# Reading a nanobody interface, edit by edit

The target is a predicted transcriptional regulator from Alcaligenaceae, or possibly one domain of it.

Target sequence: MTKMVYSIGDLKELIGLSKWTVYDLIKKGEFPRPVQLSTNRVGWRDADVRRWLDERPQTTETLPS

Starting nanobody: QLQLVESGGGLVQAGGSMRLSCAASRNISDYFIGWHRQAPGKQRELVAKILVLYIKYADSVKGRFTISRDNTKNTVYLQMNSLKVEDTAVYYCAAGLPQFREAYWGQGTQVTVSS

A model of the two together, with the target as the first chain:
């Protein structure tokens, strides 16, 4: 699925993140904030979601032994 | 914790095909899973990664490699077709939950493509 803007339901379908997890990560500054689409609707821009996906997982890499 | 074991590597002639497997010690349906490779003297690079419906490939392997998963076996596959000598490397499986930054790594499997 590819859209310009994702709903919270779209995020669950695409990448498996629950609403609770998304908003918890936002509180921690670890997920992009949504944009306002209308009075009662928010969404996440495709570019922001893909940037987050490209950055994850981020870890201290250890050379395999 | 999560353990990952790669298998399926070996020697193959250029133009051939090979399938790598990454067996996980638990359910990984909600994990980022990625295949990485490291050729001698080079930095380790992402080959492919998958999270639920999201899939990304390195440009050098698009159209030749396919990542897939079998949820009933806790296993992720990398099907490698039209292999080139440049694909020679140790291939590593990595997995991590998207809400955390840390990843688990397997020990690697050698893929050698001969001309």
């Amino acid at each position: 699925m590819t859209k310009m803007v994702y709903s919270i339901g779209d995020l669950k379908e695409l990448i498996g993140l629950s609403k609770w997890t998304v908003y918890d990560l936002i509180k921690k500054g670890e997920f992009p904030r949504p944009v306002q689409l209308s009075t009662n609707r928010v969404g996440w821009r495709d570019a922001d979601v893909r940037r987050w996906l490209d950055e994850r997982p981020q870890t201290t890499e250890t050379l395999p032994s | 914790q999560l353990q990952l074991v790669e298998s399926g590597g070996g020697l193959v002639q250029a133009g051939g095909s090979m399938r790598l497997s990454c067996a996980a010690s638990r359910n990984i349906s909600d994990y980022f899973i990625g295949w990485h490779r490291q050729a001698p003297g080079k930095q380790r690079e992402l080959v492919a990664k998958i999270l639920v419906l999201y899939i990304k490939y390195a440009d050098s392997v698009k159209g030749r490699f396919t990542i897939s998963r079998d949820n009933t076996k806790n296993t992720v596959y990398l099907q490698m077709n039209s292999l080139k000598v440049e694909d020679t490397a140790v291939y590593y499986c990595a997995a991590g939950l998207p809400q955390f930054r840390e990843a688990y790594w397997g020990q690697g499997t050698q893929v050698t493509v001969s001309s």

The site combines helical target residues, including L14, I15, T21, L25 and W52 through E55, with a loop running from R56 to S65. The nanobody's binding loops divide this surface between them. CDR1 sits by target P57, CDR2 meets the patches around I15 and D54, and CDR3 reaches from L25 to the target's loop.

The structures and binding outcomes here all come from computation, and none is measured. Numbering is sequential along each chain, with no antibody scheme applied. Each round edits the current lead, meaning the best design so far, and is judged against it.

## The CDRs against the helical patch and its edge

Round 1 makes two edits to the nanobody: F to I at position 32 and R to E at position 101. Binder F32 rests against target L53, R56 and P57. Binder R101 shares a backbone hydrogen bond with target Q58 and sits near the similarly charged R56.

Taken as a pair, these edits may well loosen binding, according to the prediction, and neither is kept. The variant cannot be placed reliably on the target. Reversing a charge near target R56 looks helpful on paper, so losing the aromatic ring may be the cost, but the effects cannot be separated.

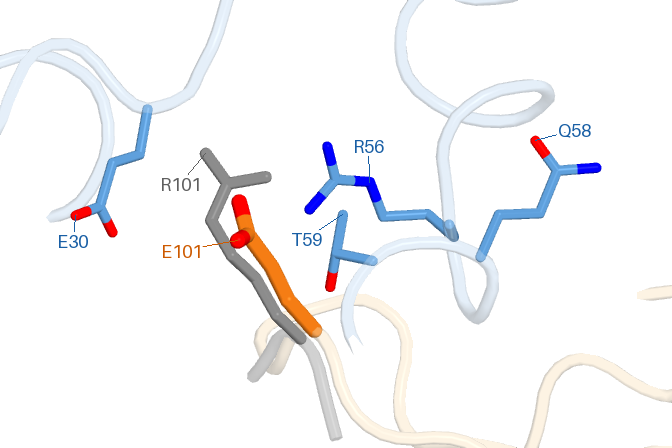
R to E at binder position 101, with the old side chain gray, the new one orange, and target E30, R56, Q58 and T59 blue. Each close-up shows one of several predicted models, with close polar atoms joined by dashes; the discussion ignores those that don't recur across predictions.

Round 2 changes P to D at position 98, in CDR3. The proline nestles against target L17 and W52, and its backbone hydrogen bonds to R56.

Flagging the aspartate: predicted binding is probably far looser than the current lead's. No dependable bound structure emerges. Proline offers a compact nonpolar ring and a constrained backbone, and a charged replacement plausibly forfeits both.

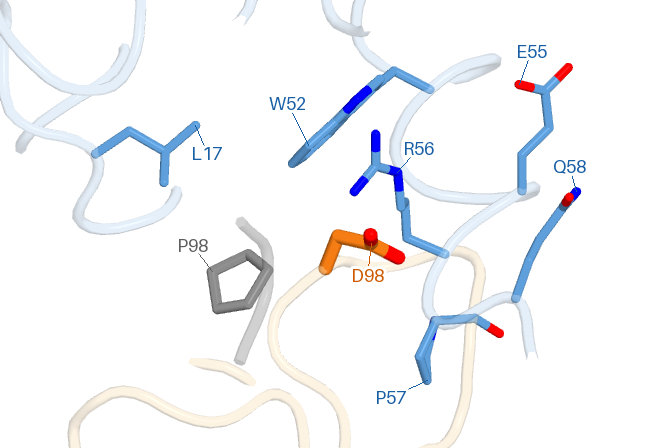
P to D at position 98, overlaid on the earlier pose beside target L17, W52 and R56.

Round 3 moves along CDR3 with Q to L at position 99. The glutamine leans on target L25.

The short version for leucine: likely much worse predicted binding. The model leaves its placement unresolved. Pairing one leucine with another sounds reasonable, and the original contact does not explain the loss.

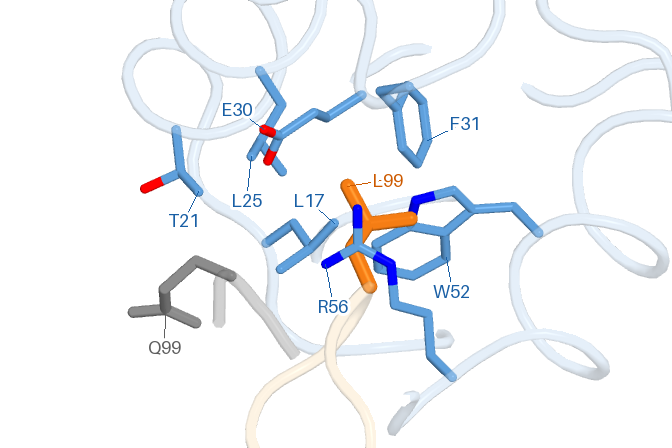
Q to L at position 99, overlaid on the earlier pose near target L17, T21 and L25.

Round 4 tries L to M at position 51, where CDR2 presses against target I15.

On its own, methionine may well bind far less tightly than the current lead, going by the model. There is no trustworthy pose to inspect. Both side chains are hydrophobic, which suggests that leucine's particular branched shape matters here.

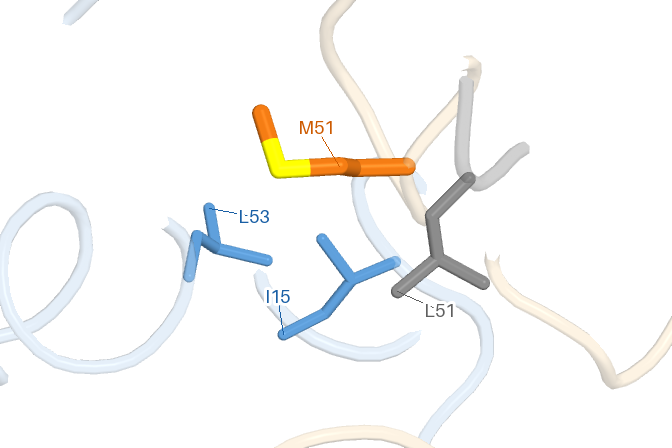
L to M at position 51, superimposed on the earlier pose with target I15 and L53.

Round 5 changes F to E at position 32, replacing the CDR1 ring that covers target L53, R56 and P57.

Glutamate gets flagged as probably much looser in the prediction, with no clear docking arrangement. Although target R56 offers an opposite charge, the neighboring leucine and proline probably call for nonpolar cover, and burying an acid is costly.

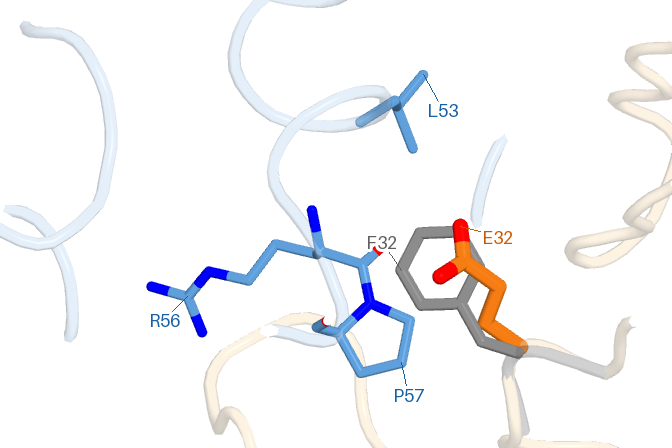
F to E at position 32, overlaid on the earlier pose against target L53, R56 and P57.

Round 6 combines P to E at position 98 with E to W at position 102. Binder P98 contacts target L17, W52 and R56, while binder E102 only grazes target P57 and T59.

In short, expect much worse binding from this pair. Its bound geometry is uncertain. The result echoes the acid at position 98 in round 2, though the tryptophan's share is unknown.

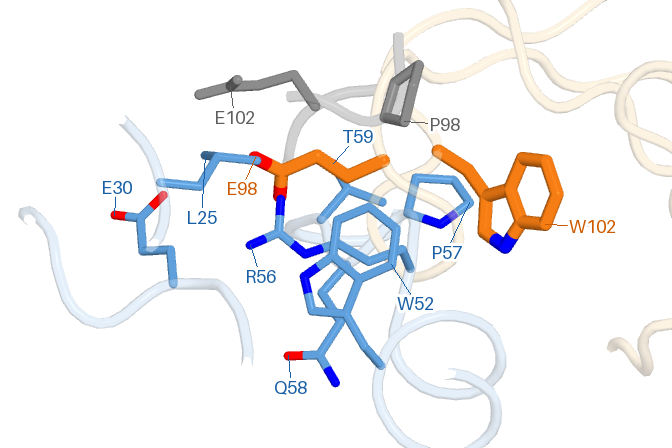
P to E at position 98 and E to W at position 102, overlaid on the earlier pose near target W52, R56, P57 and T59.

Round 7 enlarges two CDR2 residues, with L to Y at position 51 and V to L at position 52. Both originals touch target I15, and the valine also meets L14.

Taken together, the edits may well leave predicted binding far weaker than the current lead's. The model settles on no convincing complex. This patch may have little room for added bulk, although either edit could be responsible.

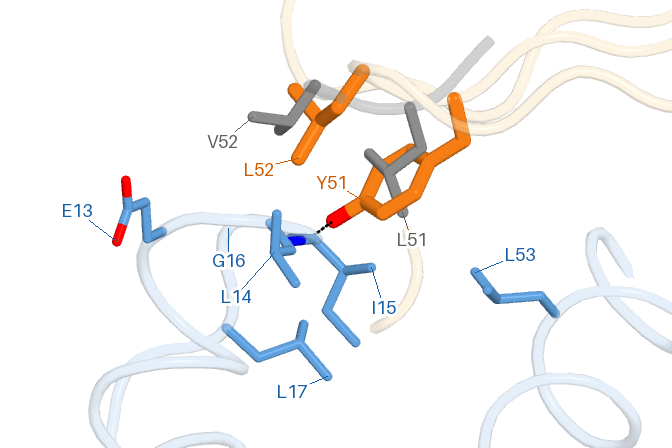
L to Y at position 51 and V to L at position 52, with target E13 through L17 and L53.

Round 8 pairs F to I at position 32 with V to D at position 52. The phenylalanine lies on target L53, R56 and P57, and the valine on L14 and I15.

Flagging this combination: modelled binding is probably far looser, again without a reliable pose. An acid facing hydrophobic side chains is a plausible problem, but neither edit is tested alone. The starting nanobody remains the current lead.

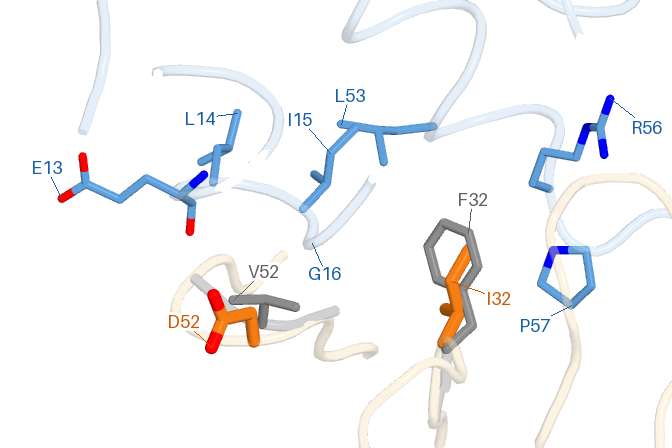
V to D at position 52 and F to I at position 32, superimposed on the earlier pose with target L14, I15, L53 and P57.

## CDR3 along the target's loop

Round 9 changes E to G at position 102, removing the side chain that brushes target P57 and T59.

The short version for glycine: likely better predicted binding, and it joins the current lead. Binder G102 forms a backbone hydrogen bond with target Q58. Its neighbor A103 shifts from target P57 to T59 and bonds to the backbone of E61, while binder Q1 reaches target S65. Glycine's flexibility probably lets the two chains line up backbone to backbone.

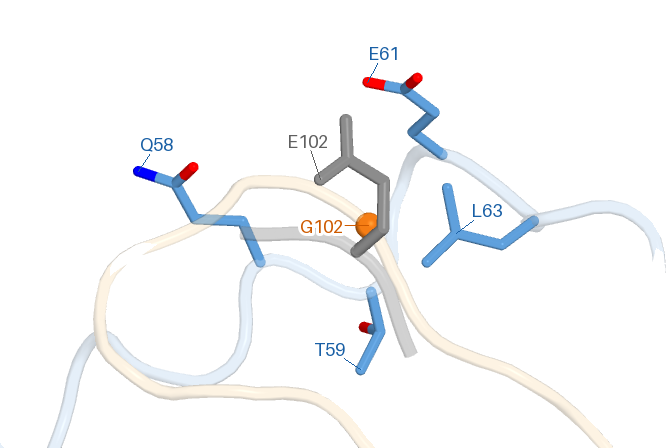
E to G at position 102, beside target Q58, T59, E61 and L63.

Round 10 changes Y to D at position 104. The tyrosine lies across target L63, P64 and S65.

Taken alone, aspartate may well bind less tightly than the current lead in the model, so tyrosine stays. Binder D104 makes no lasting contact, and the new backbone bonds from G102 and A103 disappear. Binder R101 again bonds to target Q58, close to the like charge of R56. The ring seems to hold the target's tail in place, supporting the pairing nearby.

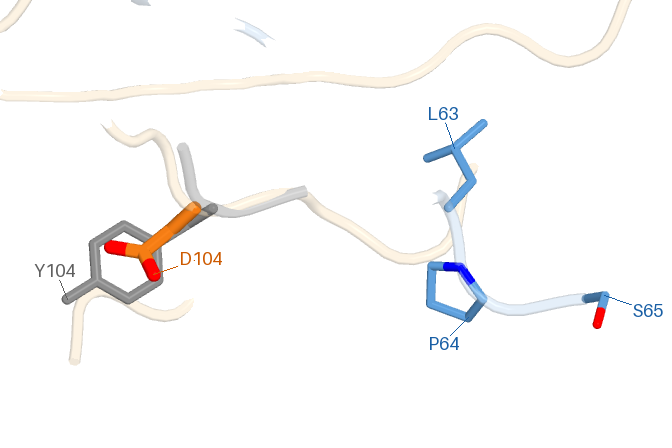
Y to D at position 104, with target L63, P64 and S65.

## Around target L25, L53 and D54

Round 11 tries Q to T at position 99, shortening the binder residue that rests on target L25.

Threonine is flagged as probably indistinguishable from the current lead in predicted binding, and is not adopted. It only skims target T21 and L25, while binder F32 picks up target W52. Close contact with target L25 appears dispensable, at least with a small polar replacement.

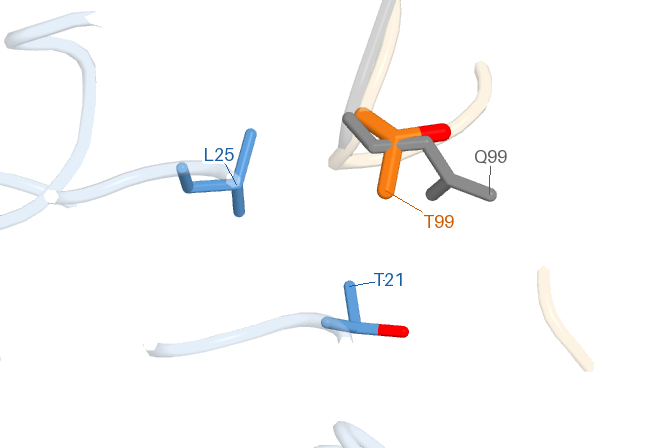
Q to T at position 99, near target T21 and L25.

Round 12 edits CDR2 with K to N at position 49 and Y to K at position 54. Binder K49 hydrogen bonds to the target backbone at L53, D54 and R56. Binder Y54 sits against target L53 and hydrogen bonds to D54.

In brief, the prediction for this pair is likely much worse binding. No credible pose is found. Asparagine probably cannot match lysine's reach, and the tyrosine's ring is gone too, so the loss cannot be assigned to either edit.

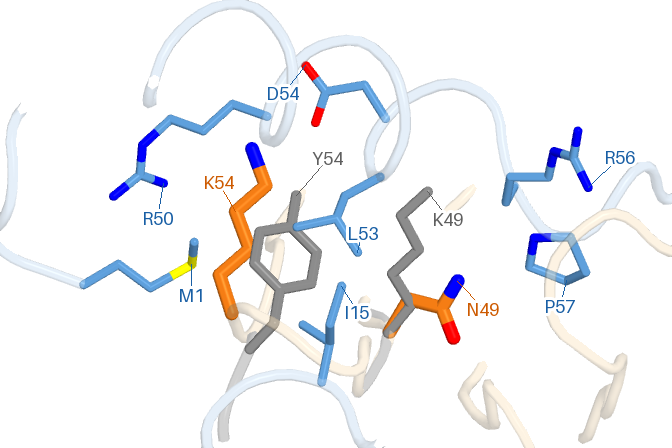
K to N at position 49 and Y to K at position 54, overlaid on the earlier pose by target R50, L53, D54 and R56.

Round 13 changes F to M at position 32, where the binder's ring meets target L53, R56 and P57.

By itself, methionine may well tighten predicted binding, and the current lead now carries M32 and G102. The new side chain keeps target R56 and P57 but lets go of L53, and binder P98 loses its contact with target L17. Those losses do not explain a gain. Perhaps a flexible nonpolar chain fits this surface more comfortably than a rigid ring.

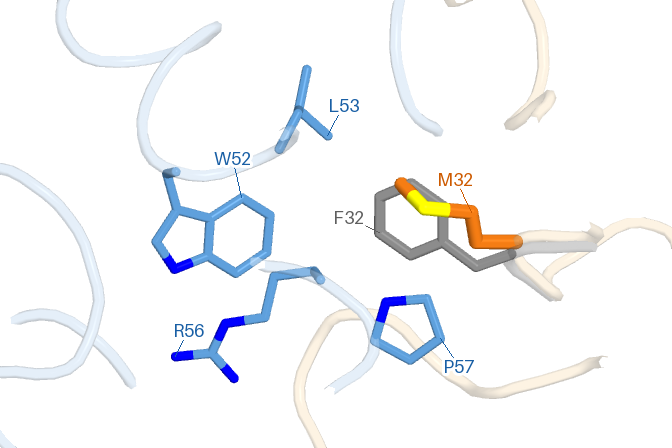
F to M at position 32, against target W52, L53, R56 and P57.

Round 14 repeats Q to T at position 99, now with binder M32 present. The glutamine still contacts target L25.

Flagging threonine again: modelled binding is probably level with the current lead's, and glutamine stays. Binder T99 makes only glancing contact with target L17, T21 and L25, further suggesting that a small polar residue is tolerated.

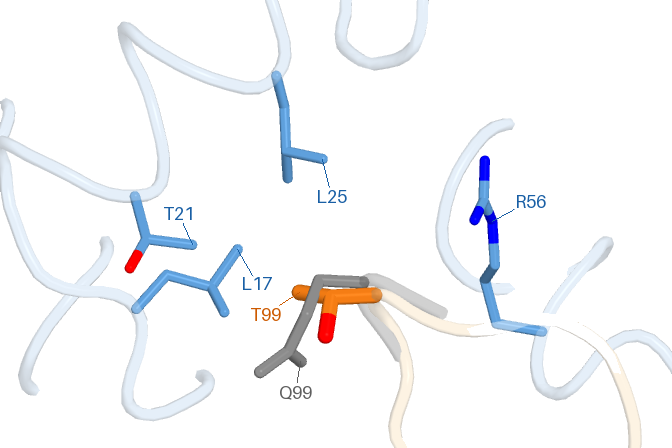
Q to T at position 99, with target L17, T21, L25 and R56.

## CDR contact residues and their neighbors

Round 15 combines I to V at position 33, in CDR1, with F to T at position 100, in CDR3. Neither original residue touches the target consistently.

The short version for this pair: likely better computed binding, and both edits enter the current lead. The replacements make no sustained target contact either, but binder M32 now reaches target L53. Smaller neighbors may help the loops settle, an indirect effect that cannot be credited to one edit.

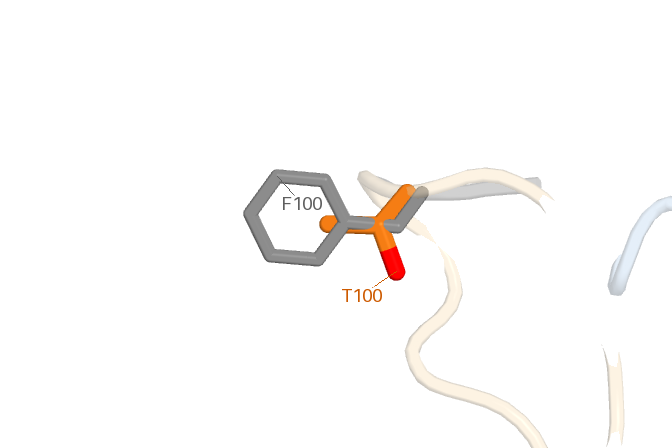
F to T at position 100, with no target residue near enough to be drawn.

Round 16 changes V to G at position 52, removing the CDR2 side chain that meets target L14 and I15.

Taken alone, this glycine may well weaken predicted binding relative to the current lead. It scarcely reaches either residue, and binder L53 loses target E13. Farther away, binder P98 trades its hydrogen bond to target R56 for simple contact, and binder G102 switches its bonding from target Q58 to T59. Valine probably fills a small hydrophobic space that helps seat the whole nanobody.

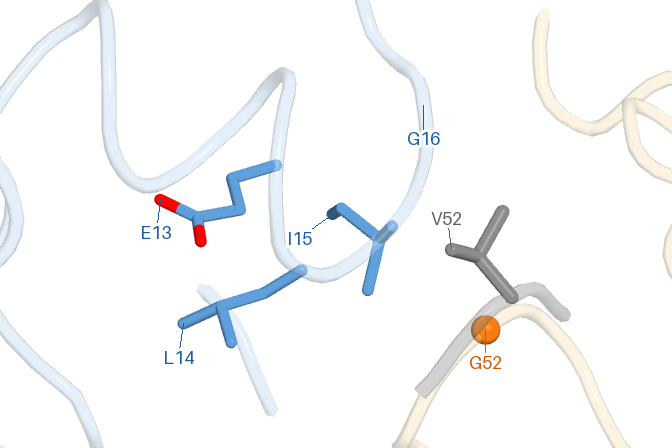
V to G at position 52, beside target E13, L14, I15 and G16.

Round 17 tries Q to R at position 99. In the current lead, this glutamine touches both target T21 and L25.

Arginine gets flagged as probably looser in the prediction. It retains target L25 but loses T21. Since threonine manages with little contact, arginine's length or charge is a likelier cause than that loss alone.

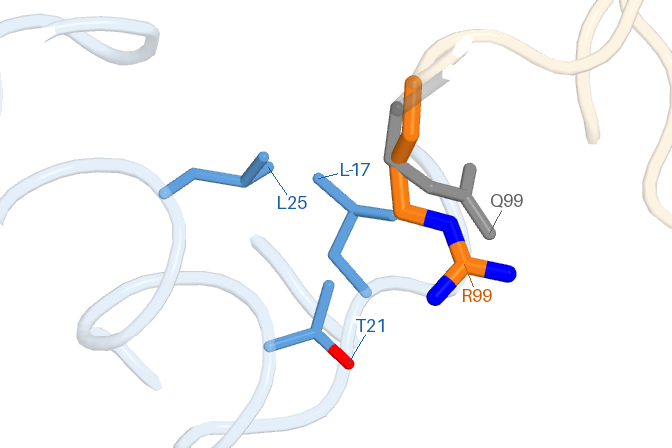
Q to R at position 99, near target L17, T21 and L25.

Round 18 changes P to Y at position 98. The proline rests on target W52, with its backbone hydrogen bonded to R56.

In short, tyrosine is expected to bind much worse. It touches target L17, T21 and W52, but binder Q99 loses target T21 and L25, and binder A103 loses target T59. The large ring seems to win contacts at its neighbors' expense. Together with the acidic variants, this suggests that proline sets the shape of CDR3.

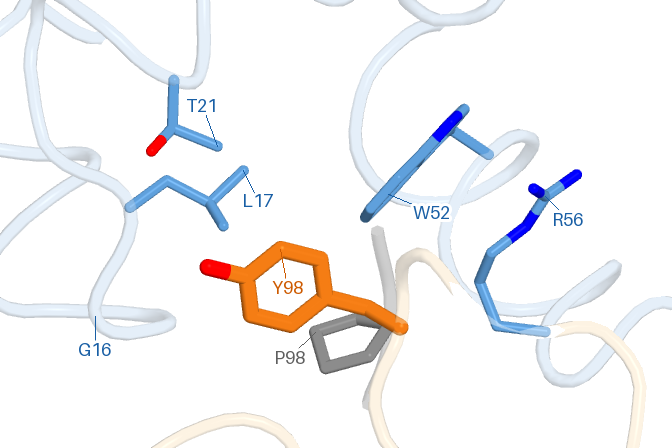
P to Y at position 98, with target L17, T21, W52 and R56.

Round 19 changes K to Y at position 49. The lysine donates hydrogen bonds to the target backbone at L53, D54 and R56, where a helix gives way to the loop.

On its own, this variant may well bind far less tightly than the current lead, as modelled. Binder Y49 leans on target L53 and T59 and hydrogen bonds to D54. However, the hydrogen bonds from binder Y54, P98 and G102 to target D54, R56 and Q58, respectively, are lost. Lysine's positive tip probably suits the exposed carbonyl oxygens at the helix end in a way that neutral replacements cannot.

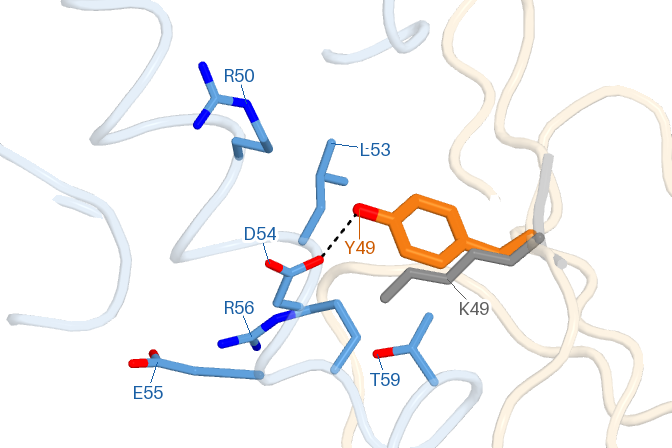
K to Y at position 49, among target L53, D54, R56 and T59.

## What this target wants from a binder

The best design overall comes from round 15 and is predicted to bind far better than the start. It carries F to M at position 32, I to V at position 33, F to T at position 100 and E to G at position 102.

Final nanobody: QLQLVESGGGLVQAGGSMRLSCAASRNISDYMVGWHRQAPGKQRELVAKILVLYIKYADSVKGRFTISRDNTKNTVYLQMNSLKVEDTAVYYCAAGLPQTRGAYWGQGTQVTVSS

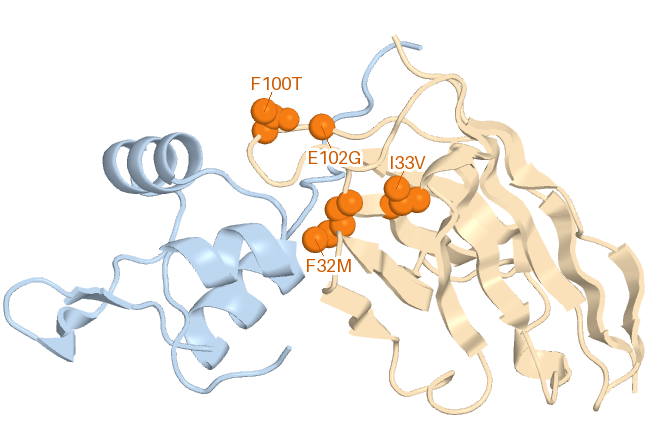
The whole final complex, with the target pale blue, the binder pale orange and the side chains that differ from the start as orange spheres.

Against the target's helices, the predictions favor closely fitted nonpolar side chains: binder L51 and V52 on the target's L14 and I15 patch, binder M32 over target L53, R56 and P57, and binder P98 against target W52. They also favor lysine at binder position 49 to cap the helix end. Beside it, binder Y54 and K56 hold target D54 through a hydrogen bond and a salt bridge, though neither is tested alone.

Along the target's loop, the predictions favor backbone pairing through binder G102 and A103, with the ring of Y104 covering target L63 through S65. Binder position 99 does best with neutral, polar glutamine or threonine, and the smaller V33 and T100 are favored as a pair.

The predictions argue against acids at binder positions 32, 98 and 104, tyrosine at 49 or 98, and leucine or arginine at 99. They also discourage stripping the side chain from position 52 or making even a conservative swap to methionine at 51. On this surface, they favor side chains that fit their own patch while leaving the surrounding contacts and backbone hydrogen bonds intact.